# Editing an antibody against an AsnC-type protein

The target, an AsnC-type helix-turn-helix domain-containing protein from Bacteroidota: MDDFDKKILDFLQKNAKLTAKEMSSKLALSQTPIYERIKKLEKMGVIKDYVALLDGEVINKGFIVFMNITIKEQNHTSRKKIIDSLSKIKEISELYNTSGSYDFLAKVRFANVKEYREFLVNQITVLDNISDIDSQIVLEEIKYSTCIQL

The starting antibody Fv: VH: QVQLQESGPGLVKPSETLSLTCTVSGGSVSSDGSIWGWIRQPPGKGLEWIGSINSRRRTKYNPSLKSRVTISVDTSKNQFSLKMNSMTAADTAVYYCARHDPRISIGGRSLFGDAFSYWGQGTLVTVSS VL: QSALTQPPSVSGAPGQRVAISCTGSSANVGELFFVHWYQQLPRTAPKLLIYGDDKRPSGVPDRFSGSQSGTSASLVITGLQPEDEADYFCQSTDLIQSAWVFGTGTKVTVL

The predicted pose of the binder on its target:
Amino acid sequence: MDDFDKKILDFLQKNAKLTAKEMSSKLALSQTPIYERIKKLEKMGVIKDYVALLDGEVINKGFIVFMNITIKEQNHTSRKKIIDSLSKIKEISELYNTSGSYDFLAKVRFANVKEYREFLVNQITVLDNISDIDSQIVLEEIKYSTCIQL
Amino acid sequence: QVQLQESGPGLVKPSETLSLTCTVSGGSVSSDGSIWGWIRQPPGKGLEWIGSINSRRRTKYNPSLKSRVTISVDTSKNQFSLKMNSMTAADTAVYYCARHDPRISIGGRSLFGDAFSYWGQGTLVTVSS
Amino acid sequence: QSALTQPPSVSGAPGQRVAISCTGSSANVGELFFVHWYQQLPRTAPKLLIYGDDKRPSGVPDRFSGSQSGTSASLVITGLQPEDEADYFCQSTDLIQSAWVFGTGTKVTVL
């Protein structure tokens, strides 16, 4: 991955609707080499997806919770099972296996506290291997970015 | 089944440190999913949560008391403890230790803000010269 | 400062129905999380009566029931009995302060 690839990736990370023509003028490359580089980056898996970012407040999903999850059984089989179960939950938009005092960190979005309570009761309590859940409520989303510095 | 017993001094001088211990019997202080708490009640008044510690030793403290409170666990003695610095007359209260049992919770899991299902009998701590 | 307000007292005759409200403080606590209720008989430790808004631990009579509307919770005692004379406290969570909070307490008097 050379400097031109990095610049193309940086442009796309900020505006995925940017055309090869628009990047051509910014990079001093013709459109065909830019298009070919993008296709190569997609085929290599460097560019995974193109998605819209939504404003959660506007769509009444502004109540954000980070769930710190502790599990009972730490063996490989039990961990795999709970990971598979948590991965299927649509309301969980991010799920991480973390070091430290918790086993997993999950991010969820709801309209309000009532929806979050209902989610905990209906979706989480049915899971066998969860020992403890500690909820951290987001008071203000100061910065959210999908950009990776290159 | 699980029993909790507070122990410590009944009298503390102003500005000194309160040190209380809760002895757990009929169960383990290390029980997975359990939360161990300290709550106080000034005479004739309501309940005030002081702080809690979970089975992974994560602590949470009442923000109004946080600067002067420490909660710890001693697994070898099956105990958990409260230290509260800089005591004043306003700290005179009955001090309770309590347990959240994960089997008596929303969905059988420990949640932040869960109920305290077992309580000790309480110990009166008077702050006086 | 308590974030949960309860009436100071309620009373009823034996066999009657009484209700105790528990309301989040207007300034800092809006919607309630899960609400729990404790009964405290004179000179005793609190005893868990209702957890998770509406669930009874084993040994608590079904004349005790709880409910929640989002900003307010209620404990209802039907068929009031002399032994129900006690102080009752709600408890919930201040999600902003990450704190367990107790209500101001309600004395139930049986006439």

The site combines a helical face around Val113 to Val121, the following loop and strand through Leu139, and patches near Ile71 and Asp103. Antibody residues carry HC (heavy chain) or LC (light chain), and unprefixed residues belong to the target. Numbering is sequential along each chain.

Nothing here is measured: all structures and binding effects are computational predictions. Each mutant is compared with the parent, the best design so far.

## HC Asp32Ser and LC Phe33Tyr

In the CDR1 loops, HC Asp32 hydrogen-bonds to Ser131, and LC Phe33 packs against Val113, Tyr116, Arg117 and Leu120. What follows from removing a charge and adding a hydroxyl?

The pair is predicted to be tolerated, and the parent stays. The pose shifts, HC Ser32 only grazes the target, and LC Tyr33 retains Tyr116 and Leu120. The preserved ring probably supplies enough packing.

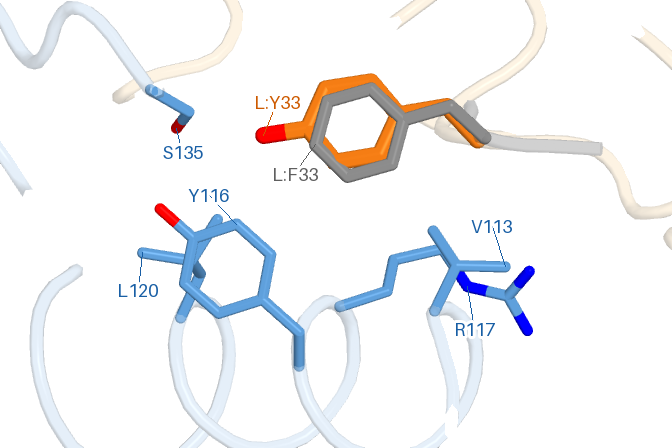
LC Phe33Tyr beside Val113, Tyr116, Arg117 and Leu120, with the old side chain gray, the new one orange and target residues blue. These views use one predicted model apiece and draw its polar contacts as dashes; the discussion ignores those that don't recur across predictions.

## HC Ser110Asn and HC Phe112Leu

Both CDR3 residues form backbone hydrogen bonds with Ile133, and HC Phe112 also rests on Asp134. How does this mutant compare?

Predicted binding is essentially unchanged, so neither edit is kept. The bonds to Ile133 disappear and HC Leu112 lies against Thr125. New light-chain contacts with Arg117 and Leu120 may compensate.

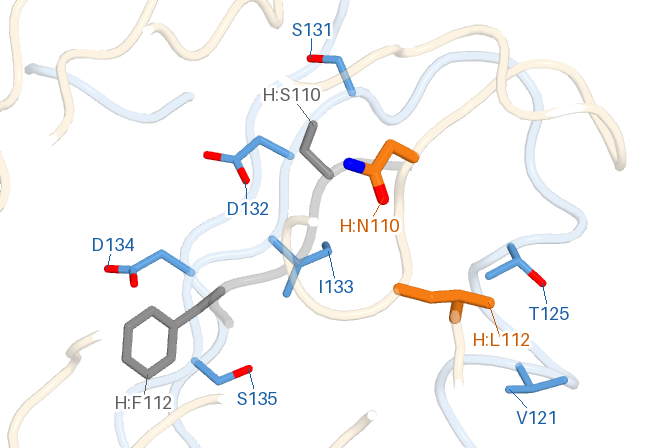
HC Ser110Asn and HC Phe112Leu near Thr125 and the Ser131 to Ser135 stretch.

## LC Asp53Glu and LC Ile96Thr

LC Asp53 in CDR2 forms a salt bridge with Arg117, while LC Ile96 in CDR3 packs against Leu139. What do a longer acid and a smaller, polar side chain do?

They are predicted to impair binding severely and are discarded. No reliable pose emerges. Threonine may cover Leu139 poorly, or glutamate may fit badly, but the effects cannot be separated.

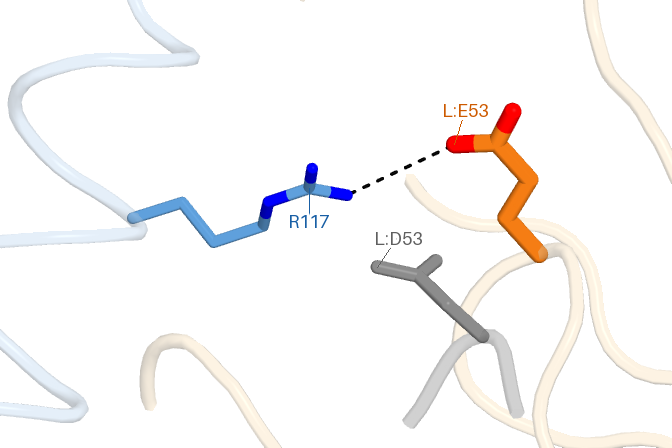
LC Asp53Glu with target Arg117.

## LC Leu32Asp and LC Phe33Tyr

LC Leu32 brushes Val113 and Arg117, next to the packed ring of LC Phe33. What happens when both become more polar?

The predicted effect is strongly negative, and the parent stands. The antibody cannot be placed with confidence. Since the tyrosine was tolerated earlier, suspicion falls on aspartate, whose charge may be costly beside a hydrophobic patch.

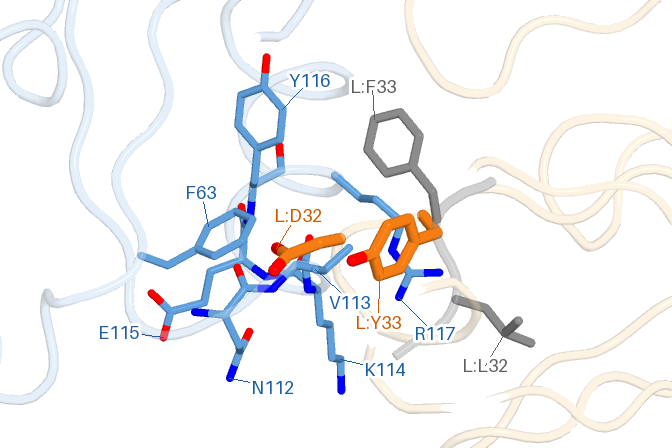
LC Leu32Asp and LC Phe33Tyr laid onto the parent's pose, near Val113, Tyr116 and Arg117.

## HC Gly107Glu and LC Asp53Leu

HC Gly107 in CDR3 just reaches Thr125, and LC Asp53 pairs with Arg117. What comes of adding one acid and removing another?

The predicted effect is neutral, and the parent remains. Neither new residue holds a steady contact, but LC Glu31 now forms a salt bridge with Arg117. That arginine can apparently change partners.

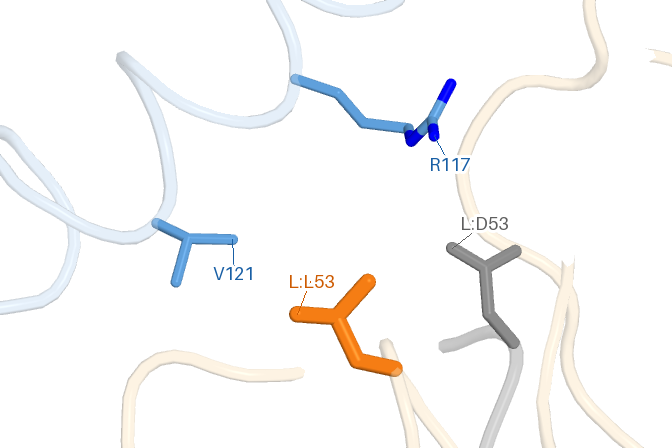
LC Asp53Leu near Arg117 and Val121.

## HC Arg56Lys, HC Gly107Tyr and HC Ser110Asn

HC Arg56 in CDR2 touches Thr70, bonds to the Ile71 and Ser101 backbones, and pairs with Asp103. HC Gly107 skims Thr125, and HC Ser110 bonds to Ile133. How do these replacements fare?

They are predicted to be tolerated but are not adopted. HC Lys56 keeps the salt bridge, and HC Tyr107 packs against Val121. These contacts may offset the lost hydrogen bonds.

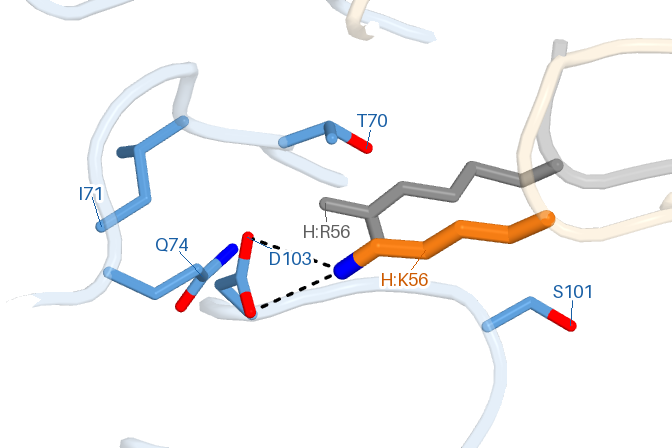
HC Arg56Lys among Thr70, Ile71, Ser101 and Asp103.

## HC Ile35Ser and HC Pro102Gly

Neither HC Ile35 in CDR1 nor HC Pro102 in CDR3 steadily touches the target. Does changing them matter?

The mutant is a better predicted binder and becomes the parent. The pose shifts, bringing HC Gly102 lightly against Ser131 and Asp132. HC Arg103 now hydrogen-bonds to the backbones of Thr125, Leu127 and Ile130, while HC Arg109 releases Leu127. Glycine's flexibility or the space freed by serine may let CDR3 rearrange.

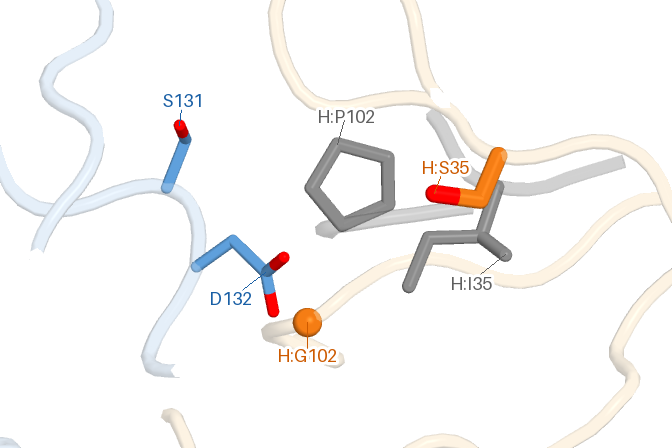
HC Ile35Ser and HC Pro102Gly near Ser131 and Asp132, with the old binder laid onto the new pose.

## HC His100Arg and HC Phe112Leu

HC His100 in CDR3 has no steady partner, and HC Phe112 now packs against Ile124, Thr125, Ile130 and Ile133. What do a positive charge and a smaller hydrophobe bring?

The pair is predicted to strengthen binding, and both edits carry forward. HC Arg100 forms a salt bridge with Asp132, although HC Arg58 loses one with Asp134. HC Leu112 retains Ile124 and Ile130. The new charge pair is a plausible cause, but neither edit is tested alone.

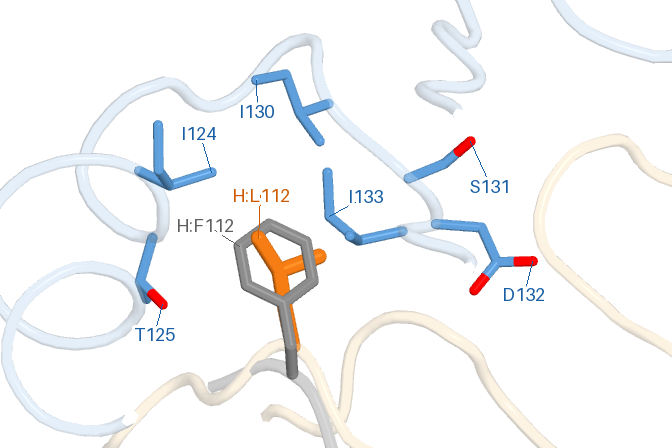
HC Phe112Leu beside Ile124, Thr125, Ile130 and Ile133.

## HC Arg56Lys and HC Gly102Arg

HC Arg56 contacts Ser101 and pairs with Asp103, while HC Gly102 lies lightly against Ser131 and Asp132. How does the site respond to lysine and another arginine?

This mutant is a far poorer predicted binder and is dropped. HC Lys56 keeps its salt bridge and HC Arg102 gains one with Asp132, yet HC Arg103 loses its backbone bond to Ser131. Lysine was tolerated before, so bulk at HC 102 may be disturbing the loop.

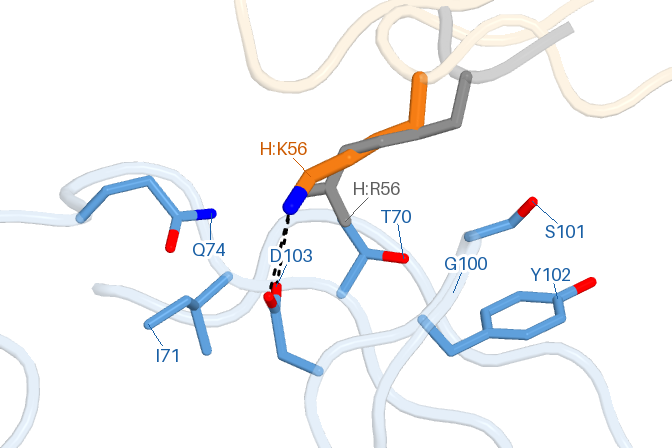
HC Arg56Lys near Thr70, Ser101 and Asp103.

## HC Asp32Ser and LC Phe33His

HC Asp32 now only grazes Ile71, Gln74 and Ser131. LC Phe33 covers Tyr116, Arg117 and Leu120. What is the effect of serine paired with histidine?

The combination is predicted to be highly damaging, so the parent is retained. LC His33 makes no steady contact, and HC Arg103 loses its backbone bond to Ser131. With the serine previously tolerated, the likelier cause is a ring too small and polar for this patch.

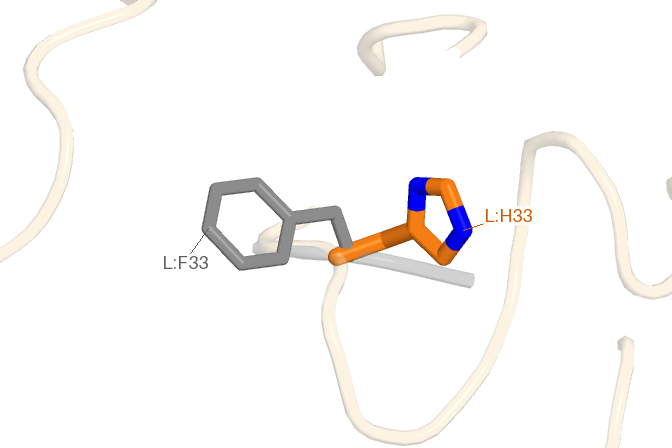
LC Phe33His, with the old binder laid onto the new pose.

## HC Leu111Ile and LC Leu32Met

HC Leu111 in CDR3 brushes Val121 and Thr125, and LC Leu32 bonds to Arg117 through its backbone. Does exchanging hydrophobes make a difference?

Predicted binding holds level, and the parent is unchanged. HC Ile111 stays peripheral, and LC Met32 keeps the backbone bond. Neither position seems to need leucine's exact shape.

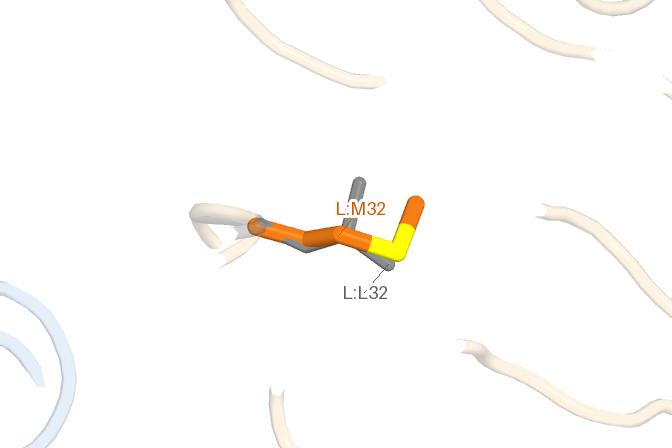
Close-up of LC Leu32Met.

## HC Arg100Tyr and HC Gly102Ile

HC Arg100 pairs with Asp132, and HC Gly102 sits by Ser131 and Asp132. What if both become bulky and uncharged?

The edits are predicted to weaken binding greatly and are set aside. No dependable pose is found. Tyrosine cannot form the salt bridge, and branched isoleucine may restrict the loop, so either could be responsible.

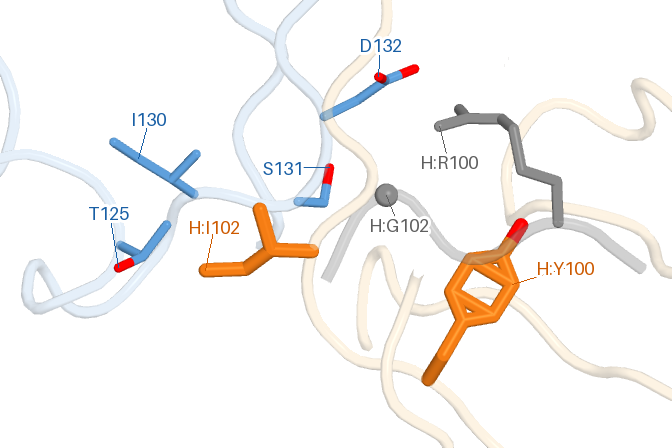
HC Arg100Tyr and HC Gly102Ile near Ser131 and Asp132.

## HC Arg56Tyr and LC Phe34Leu

HC Arg56 engages Ser101 and Asp103, while LC Phe34 in CDR1 packs against Arg117, Leu120 and Val121. How does gaining one ring and losing another play out?

The predicted effect is sharply negative, leaving the parent in place. The pose is too uncertain to read. Losing the charge opposite Asp103, reducing cover on the helix, or both could explain it.

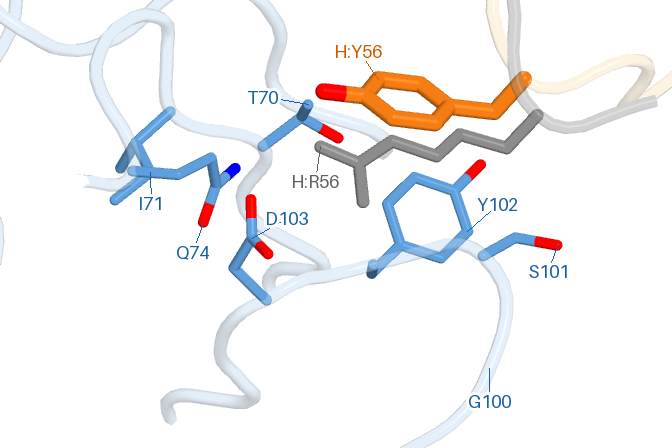
HC Arg56Tyr among Thr70, Ser101, Tyr102 and Asp103.

## HC Arg103Tyr, LC Leu95Ile and LC Ile96Glu

HC Arg103 bonds to the backbones of Thr125, Leu127, Ile130 and Ser131. LC Leu95 packs against Val113 and Ile137, and LC Ile96 against Leu139. What do these CDR3 edits yield?

They yield a much poorer predicted binder, which is not kept. HC Tyr103 still bonds and packs extensively, and both light-chain residues keep their partners, so contacts explain little. Arginine's charge may suit the backbone carbonyls better, or glutamate may be unfavorable against Leu139.

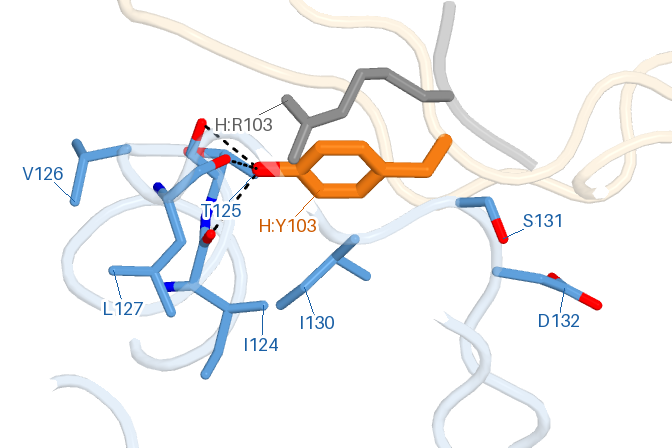
HC Arg103Tyr beside Ile124, Thr125, Leu127, Ile130 and Ser131.

## HC Asp32Ser, LC Val29Gly and LC Trp100Ile

HC Asp32 skims Ile71, Gln74 and Ser131. LC Val29 in CDR1 and LC Trp100 in CDR3 have no steady target contact. What happens when all three shrink?

The mutant is predicted to improve binding and replaces the parent. HC Ser32 hydrogen-bonds to Ser131 and the Ile71 backbone, while the light-chain positions remain out of contact. Serine made no such bonds in earlier mutants, so its fit probably depends on context, perhaps including the accompanying edits.

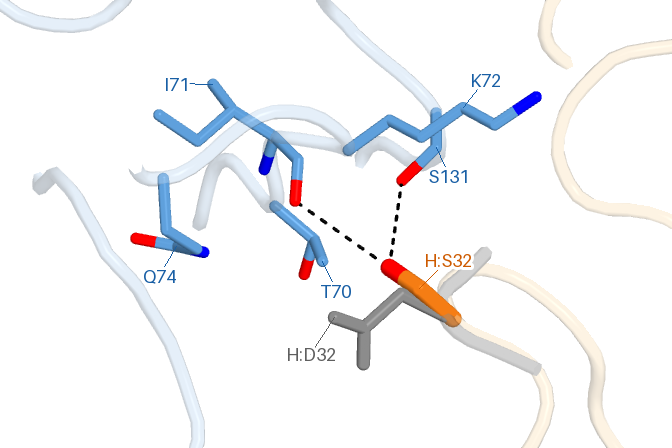
HC Asp32Ser among Ile71, Lys72, Gln74 and Ser131.

## The resulting design

This last mutant is the best overall, a far better predicted binder than the start, with a confidently modelled interface. It carries HC Asp32Ser, HC Ile35Ser, HC His100Arg, HC Pro102Gly, HC Phe112Leu, LC Val29Gly and LC Trp100Ile.

Its sequence: VH: QVQLQESGPGLVKPSETLSLTCTVSGGSVSSSGSSWGWIRQPPGKGLEWIGSINSRRRTKYNPSLKSRVTISVDTSKNQFSLKMNSMTAADTAVYYCARRDGRISIGGRSLLGDAFSYWGQGTLVTVSS VL: QSALTQPPSVSGAPGQRVAISCTGSSANGGELFFVHWYQQLPRTAPKLLIYGDDKRPSGVPDRFSGSQSGTSASLVITGLQPEDEADYFCQSTDLIQSAIVFGTGTKVTVL

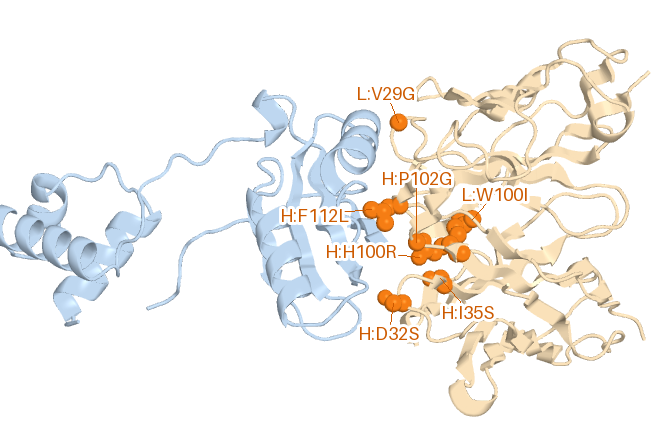
The whole final complex, with the target pale blue, the binder pale orange and side chains that differ from the start as orange spheres.

## What this target wants

The predictions favor positive side chains facing the target's acids: HC Arg56 at Asp103, HC Arg100 at Asp132 and HC Lys60 at Asp134. They also favor glycine at HC 102, beside an HC Arg103 that bonds to the backbone from Thr125 to Ser131. HC Leu112 covers the adjoining isoleucines, and a small hydroxyl at HC 32 can link Ile71 and Ser131.

On the light chain, they favor large aromatics at LC 33 and LC 34 over the Val113 to Val121 face, and hydrophobes at LC 95 and LC 96 against Ile137 and Leu139. The salt bridge from LC Asp53 to Arg117 appears replaceable.

They argue against bulk at HC 102, histidine at LC 33, aspartate at LC 32, polar residues at LC 96, and tyrosine in place of the interface arginines. Each warning is an inference from combined edits.